Mutating a minibinder against a PaaI family thioesterase

The target is a PaaI family thioesterase from Phenylobacterium sp.

Target sequence: MSDGEDQRPEPPVGFLEAPNRGPFMLHNGPMFQNLDNPAAPRQAFFALQRHANTMGLVHGGMLSAFMDTVLAQAVQKVTLRAGVTVHLSVDYLDAARPDHWVIGEGRVTRETRDVVFAEGDAWCGDRHVARATGLFKMMRRRPLDDAVTP

Starting 92-residue binder: GKALRIVLEFNGKKAEIKSDKELDEFFEEMEEEAEKMKPGDVVTVQYEIEKADDDDEEYLNNPEPVAADPEKVNEIERKIMKVVRKAEERAR

Here is the predicted structure of the unmutated complex.
């Protein structure tokens, strides 16, 4: 970037910049989040030329990384548990384009002690550009601890 | 569990926060660091917020835990972002 300025437009209504600034987010973000519905949290990024493939469309790999983040956030917000992605499937339904917001929504479809299933969708404007399913292995849940009475 | 485990790193200073008291203290430290930032300084933040393990003795023996409540989690994240934005403004 020639002068370090960011001319990104305002995020969609209800989105605030996500506070987690790890290396992935610094390189590929910033990400914005809307937690108005904690059961179906949303994230967004503003697509730029650096996200594009050689055809000028948002790279499928970027959409996959975004959907992984969207689903993982839903898992974290719903369960408050640490987990790792062990499966991610993404259908690329339509093109996403630079100079547009890409919005994703994730939701948990099933929570068990060891495994959480999630799904989500992404839009670019009115276009449904991706849908995903994911499987997360939870690392902090122990069966005996879950049997402890309240 | 009923308590949150919070790991927060701000500008290289990392802490595991196990209580509301520790949380308040770390936010005070973040505010102090933000006030001291100068143009050209770099702001970094990372965090993890999750339920504490039910068998973790440090959390079992804690008299003032941070409650594992989704609204509390959202409040913590909003406070983090507020301090980060203040720090970024000063580092600009």

All structures and outcomes here are computed predictions, and none has been checked at the bench.

The first design carries A68I, and as a result it is predicted to lose affinity for the target. Binder A68 sits in a loop and only grazes target L80. With isoleucine there, the model cannot place the binder with confidence. The branched side chain may be too bulky, but there are no reliable new contacts to confirm that. The starting design remains the incumbent.

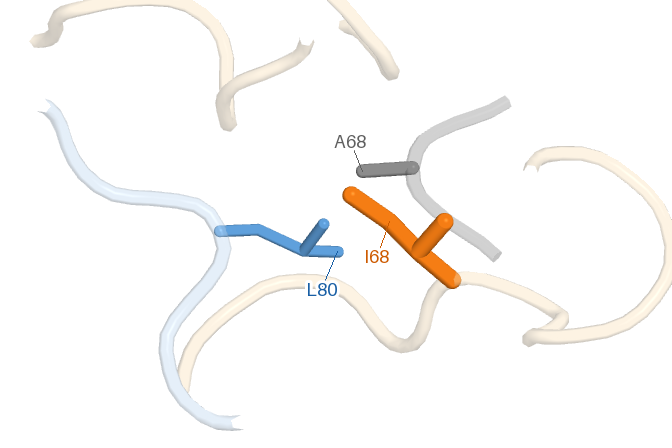
A68I near target L80, with the old side chain in gray, the new one in orange and target residues in blue. Each close-up shows one of several predicted models, with close polar atoms joined by dashes; the discussion ignores those that don't recur across predictions.

The predicted effect of M81L+E88K on binding is an improvement. Both positions are in the binder's third helix. M81 lay against target E17 and P19, whereas L81 nestles among target L16, A18, P19 and Q33, a largely nonpolar patch that suits leucine. The charge reversal at 88 trades a salt bridge with target R21 for one with target E17.

The pose also shifts. Binder D53 pairs with target R141, and binder N74 and R78 hydrogen bond to the backbone of target L35, while binder V45 and Q46 lose their contacts with target R21 and G22. Neither mutation is tested alone, so the credit belongs to the pair, which goes forward as the incumbent.

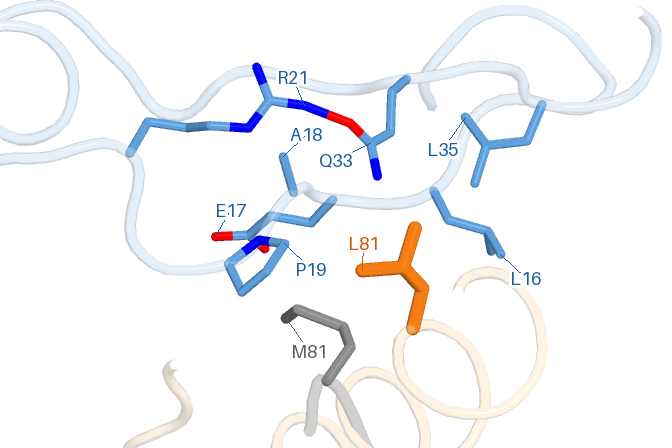
M81L among target L16, E17, A18, P19 and Q33.

With D55E, the binder is expected to hold the target about as tightly as the incumbent does. D55, in a binder loop, has no consistent target contact. The longer glutamate reaches target R142, but the salt bridge from binder D53 to target R141 disappears. One ion pair seems simply to replace another, and D55 stays.

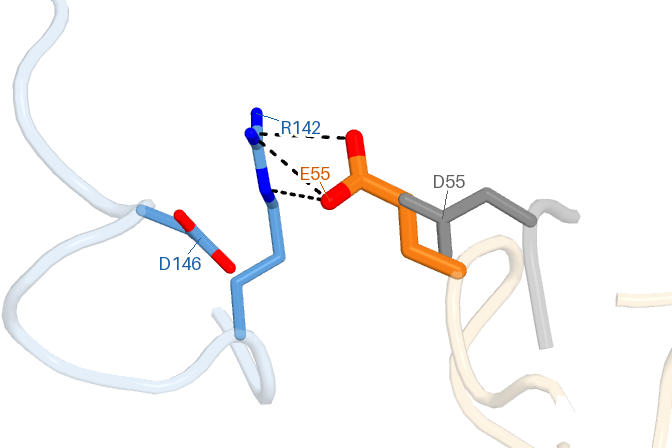
D55E beside target R142 and D146.

The L81K variant is predicted to lose affinity. Of the patch that leucine covered, lysine keeps only target L16, and the hydrogen bonds from binder N74 and R78 to target L35 go too. New contacts from binder R5 to the target R142 backbone and from binder E50 to target L80 evidently do not compensate. A charged tip is probably a poor fit for this greasy spot, and L81 is kept.

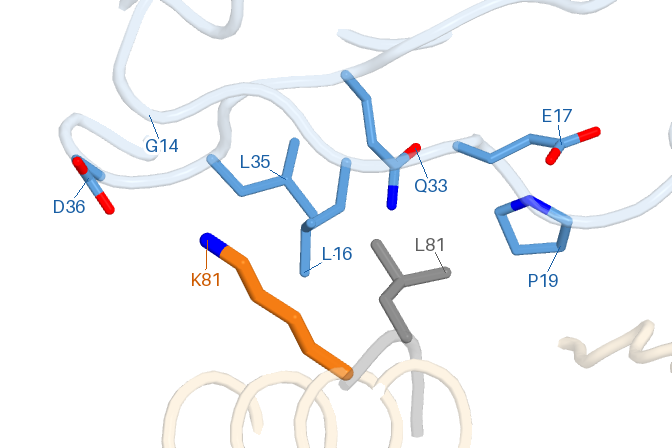
L81K with target L16, P19, Q33 and L35 around it.

For N74R, the computed affinity goes down. Binder N74, in the third helix, hydrogen bonds to the backbone of target L35. Arginine merely brushes that residue, and binder R78 loses its own bond to the same backbone. My reading is that such a long side chain keeps the helix from settling against the target's loop. The mutation is dropped.

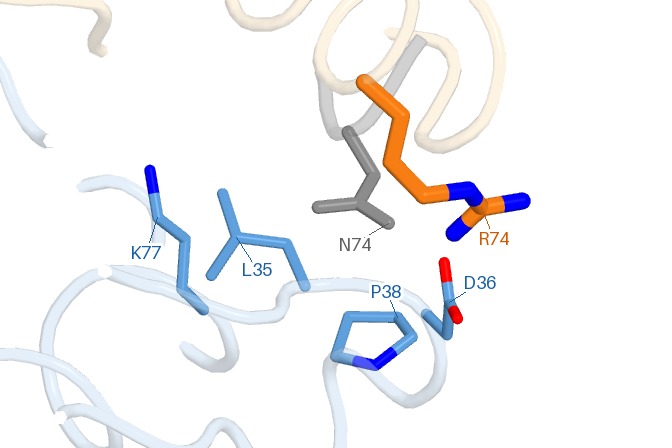
N74R near target L35, D36, P38 and K77.

With K82T, the prediction is stronger binding than the incumbent's. Lysine and threonine at this third-helix position both make only glancing contact with target L16. The difference appears near the start of the helix, where binder P70 and E71 now rest on target P38. The helix may seat a little differently, though the local contacts do not explain why. This design becomes the incumbent.

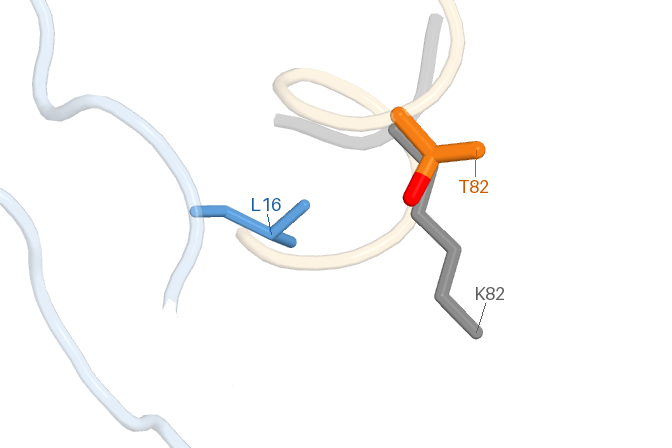
K82T next to target L16.

As a result of Y47W, a large amount of predicted affinity is lost. Y47, on the binder's third strand, lies against target P19, and its backbone hydrogen bonds to target R21. Tryptophan still contacts P19 and adds target N20, but the bond to R21 is no longer seen. The bigger ring plausibly pushes the strand out of position. Y47 stays.

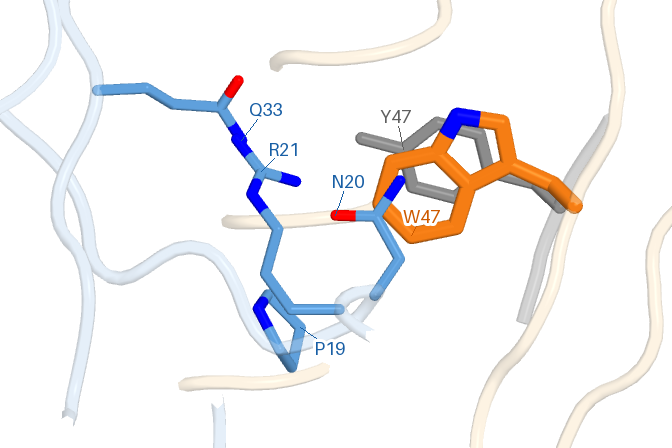
Y47W beside target P19, N20 and R21.

The modelled effect of P70F is a sharp reduction in binding. Binder P70 sits on target P38, while phenylalanine goes to target K77 and V78 instead, and the pose moves. Binder E71 leaves P38, and binder N74 loses a hydrogen bond to target K77. Binder V45 gains a backbone hydrogen bond with target N20, and binder E50 meets target L80 and R81, apparently without making up the loss. Compact proline, which suits the start of a helix, seems the better fit and is retained.

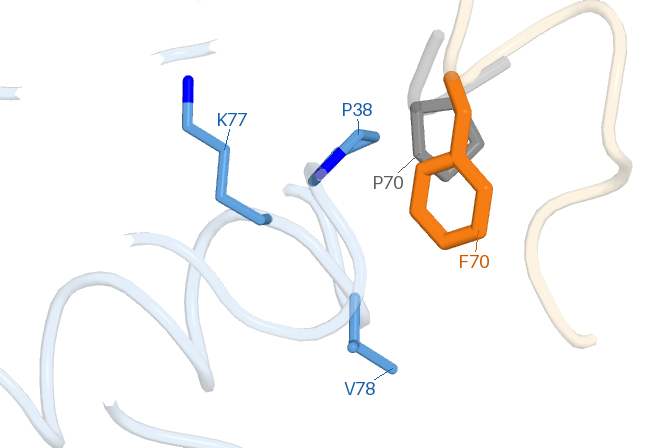
P70F with target P38, K77 and V78.

Following E50D+E77Y, the binder is expected to bind far less tightly. In the incumbent, third-strand E50 forms a salt bridge with target R141, and third-helix E77 both hydrogen bonds to target Q33 and pairs with target K77. The variant has no trustworthy pose. Aspartate has less reach than glutamate, and tyrosine replaces a charge with bulk, so either mutation or both could be responsible. Neither is kept.

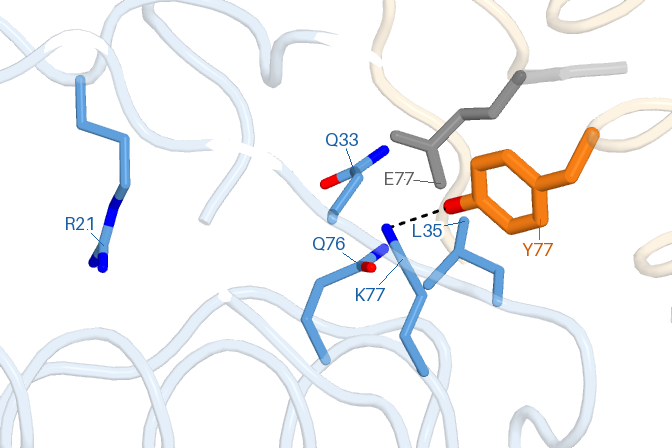
E77Y near target Q33, L35, Q76 and K77.

The I49M+R85E variant is predicted to give up affinity. On the third strand, methionine preserves the hydrogen bond from the backbone of binder residue 49 to target Q76. In the third helix, E85 skims target L16 just as R85 did. Binder E77 even gains contact with target L35. These contacts do not account for the decline, nor can it be assigned to one mutation. The incumbent stands.

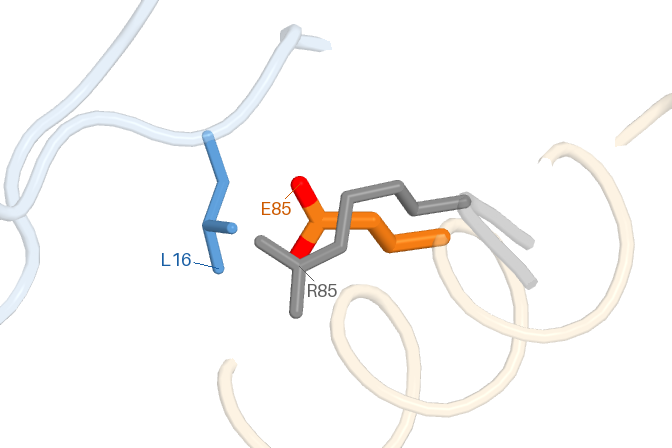
R85E next to target L16.

For Y47R, computed affinity falls steeply. The tyrosine's packing on target P19 and its backbone bond to target R21 give way to a binder arginine close to R21, where the positive charges should repel. Binder R78 gains a salt bridge with target D36, but binder E71 comes off target P38. Since tryptophan also fares badly, this site appears to select for both size and chemistry. Y47 is kept.

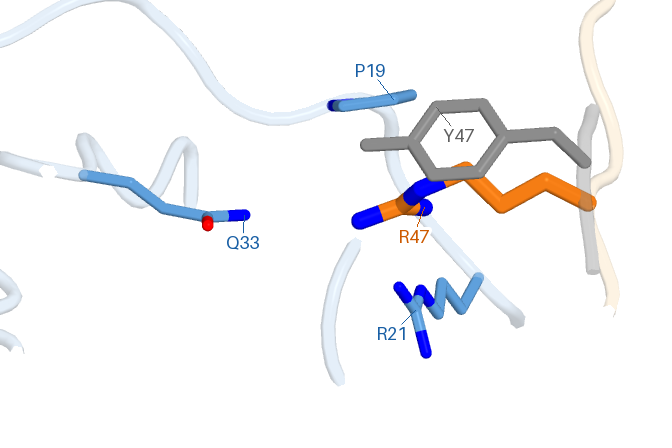
Y47R facing target P19, R21 and Q33.

With L4Q, the prediction is much weaker binding. L4, on the binder's first strand, has only marginal contact with target L80, yet glutamine leaves the model unsure where the binder sits. So slight a contact hardly explains this. The leucine might support the binder's own fold, but that is a guess. The mutation is discarded.

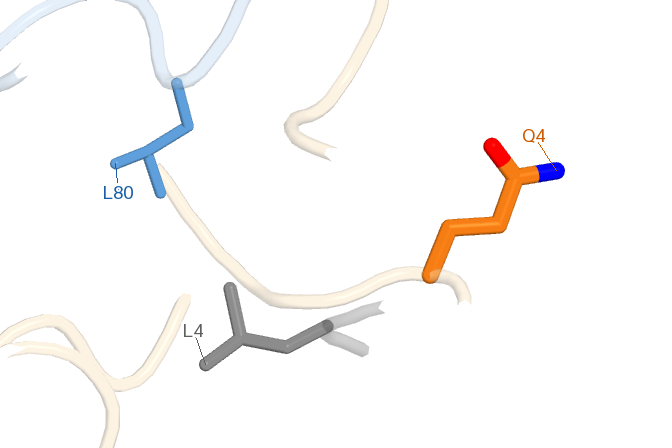
L4Q near target L80, with the variant overlaid on the incumbent's pose.

As a result of N74A, the binder gains predicted affinity. In the incumbent, asparagine contacts target L35 and K77 and hydrogen bonds to both. Alanine gives up those bonds and tucks against target L35 and P38. Binder E77 now also packs against L35, and binder R78 forms a salt bridge with target D36. Taken with N74R, this suggests that a small side chain lets the helix sit snugly, and that the fit is worth more than the hydrogen bonds. This design is the new incumbent.

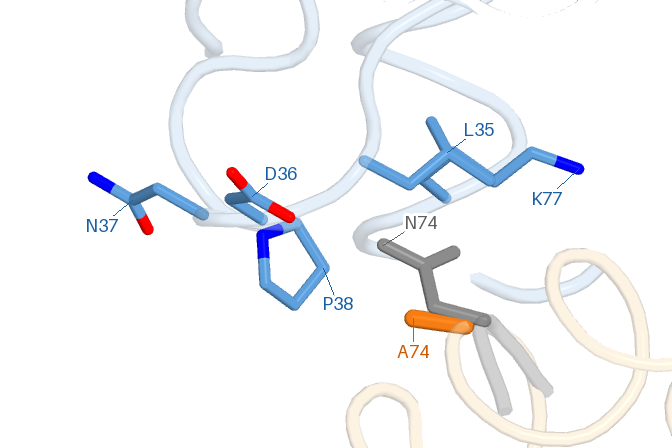
N74A beside target L35, D36, P38 and K77.

The predicted effect of Q46N+T82L is roughly neutral. Third-strand Q46 hydrogen bonds to the backbone of target N20, whereas the shorter asparagine only just reaches target N20 and R21. Meanwhile, leucine at binder position 82 turns a light touch on target L16 into real packing. A loss and a gain may cancel, or both may matter little. The pair is not carried forward.

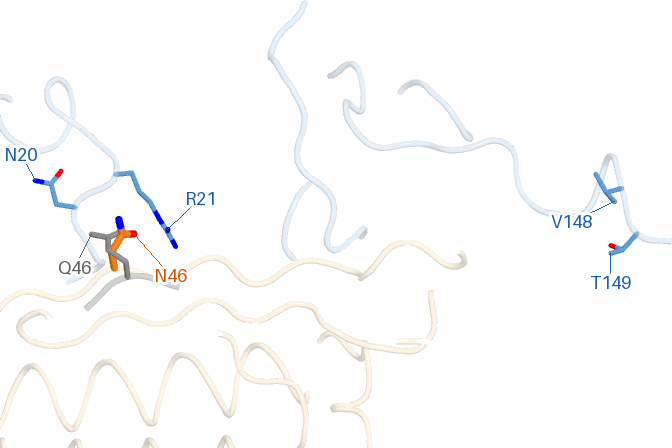
Q46N near target N20 and R21.

Following V83I, the binder is expected to bind about as tightly as the incumbent. Neither valine nor isoleucine at this third-helix position makes lasting contact with the target. Binder L81 picks up contact with target P19, with no clear benefit. V83 stays.

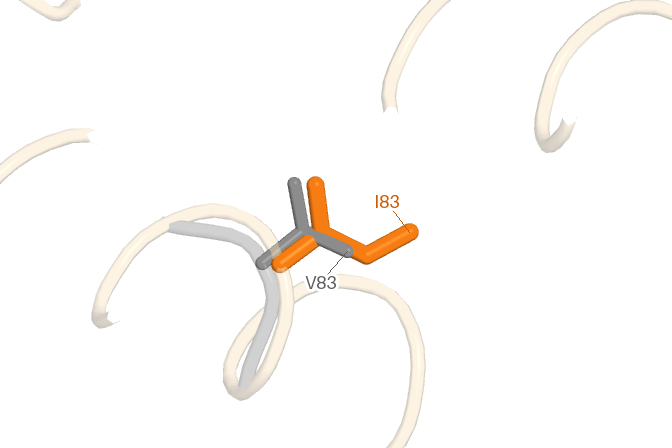
V83I, with no target residue close enough to be drawn.

The best design overall is N74A+M81L+K82T+E88K. It has a confidently modelled interface and is predicted to bind far better than the starting design.

Final sequence: GKALRIVLEFNGKKAEIKSDKELDEFFEEMEEEAEKMKPGDVVTVQYEIEKADDDDEEYLNNPEPVAADPEKVAEIERKILTVVRKAKERAR

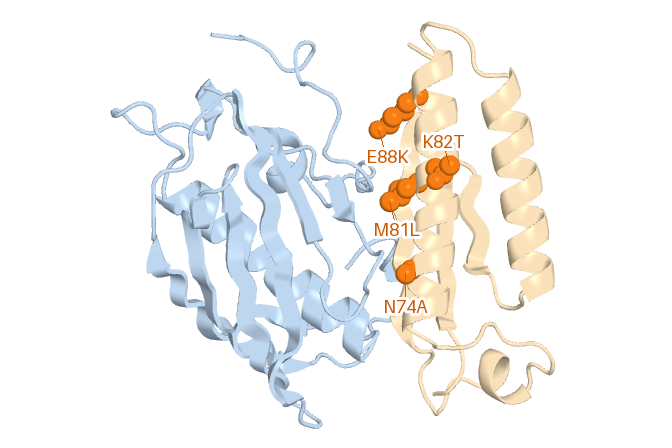
The final complex, with the target in pale blue, the binder in pale orange and side chains that differ from the start as orange spheres.

For this target, the predictions favor an interface carried by the binder's third helix and third strand. Along the helix, they favor compact P70 against target P38, small A74 against target L35 and P38, and nonpolar L81 against target L16 and Q33. Threonine beats lysine at binder position 82, for unclear reasons. On the strand, they favor tyrosine at 47 against target P19, with the backbones of binder Y47, I49 and K51 hydrogen bonding to target R21, Q76 and L80, respectively.

The favored design also matches charges: binder E50 and D53 with target R141, binder E77 with target K77, binder R78 with target D36, and binder K88 with target E17. The separate worth of each pair is not established.

The predictions argue against bulky replacements at binder positions 68, 70 and 74, tryptophan or arginine at 47, lysine at 81 and glutamine at 4, as well as the combinations E50D+E77Y and I49M+R85E. Overall, they favor side chains sized to fit the target's loops, even at the cost of a hydrogen bond.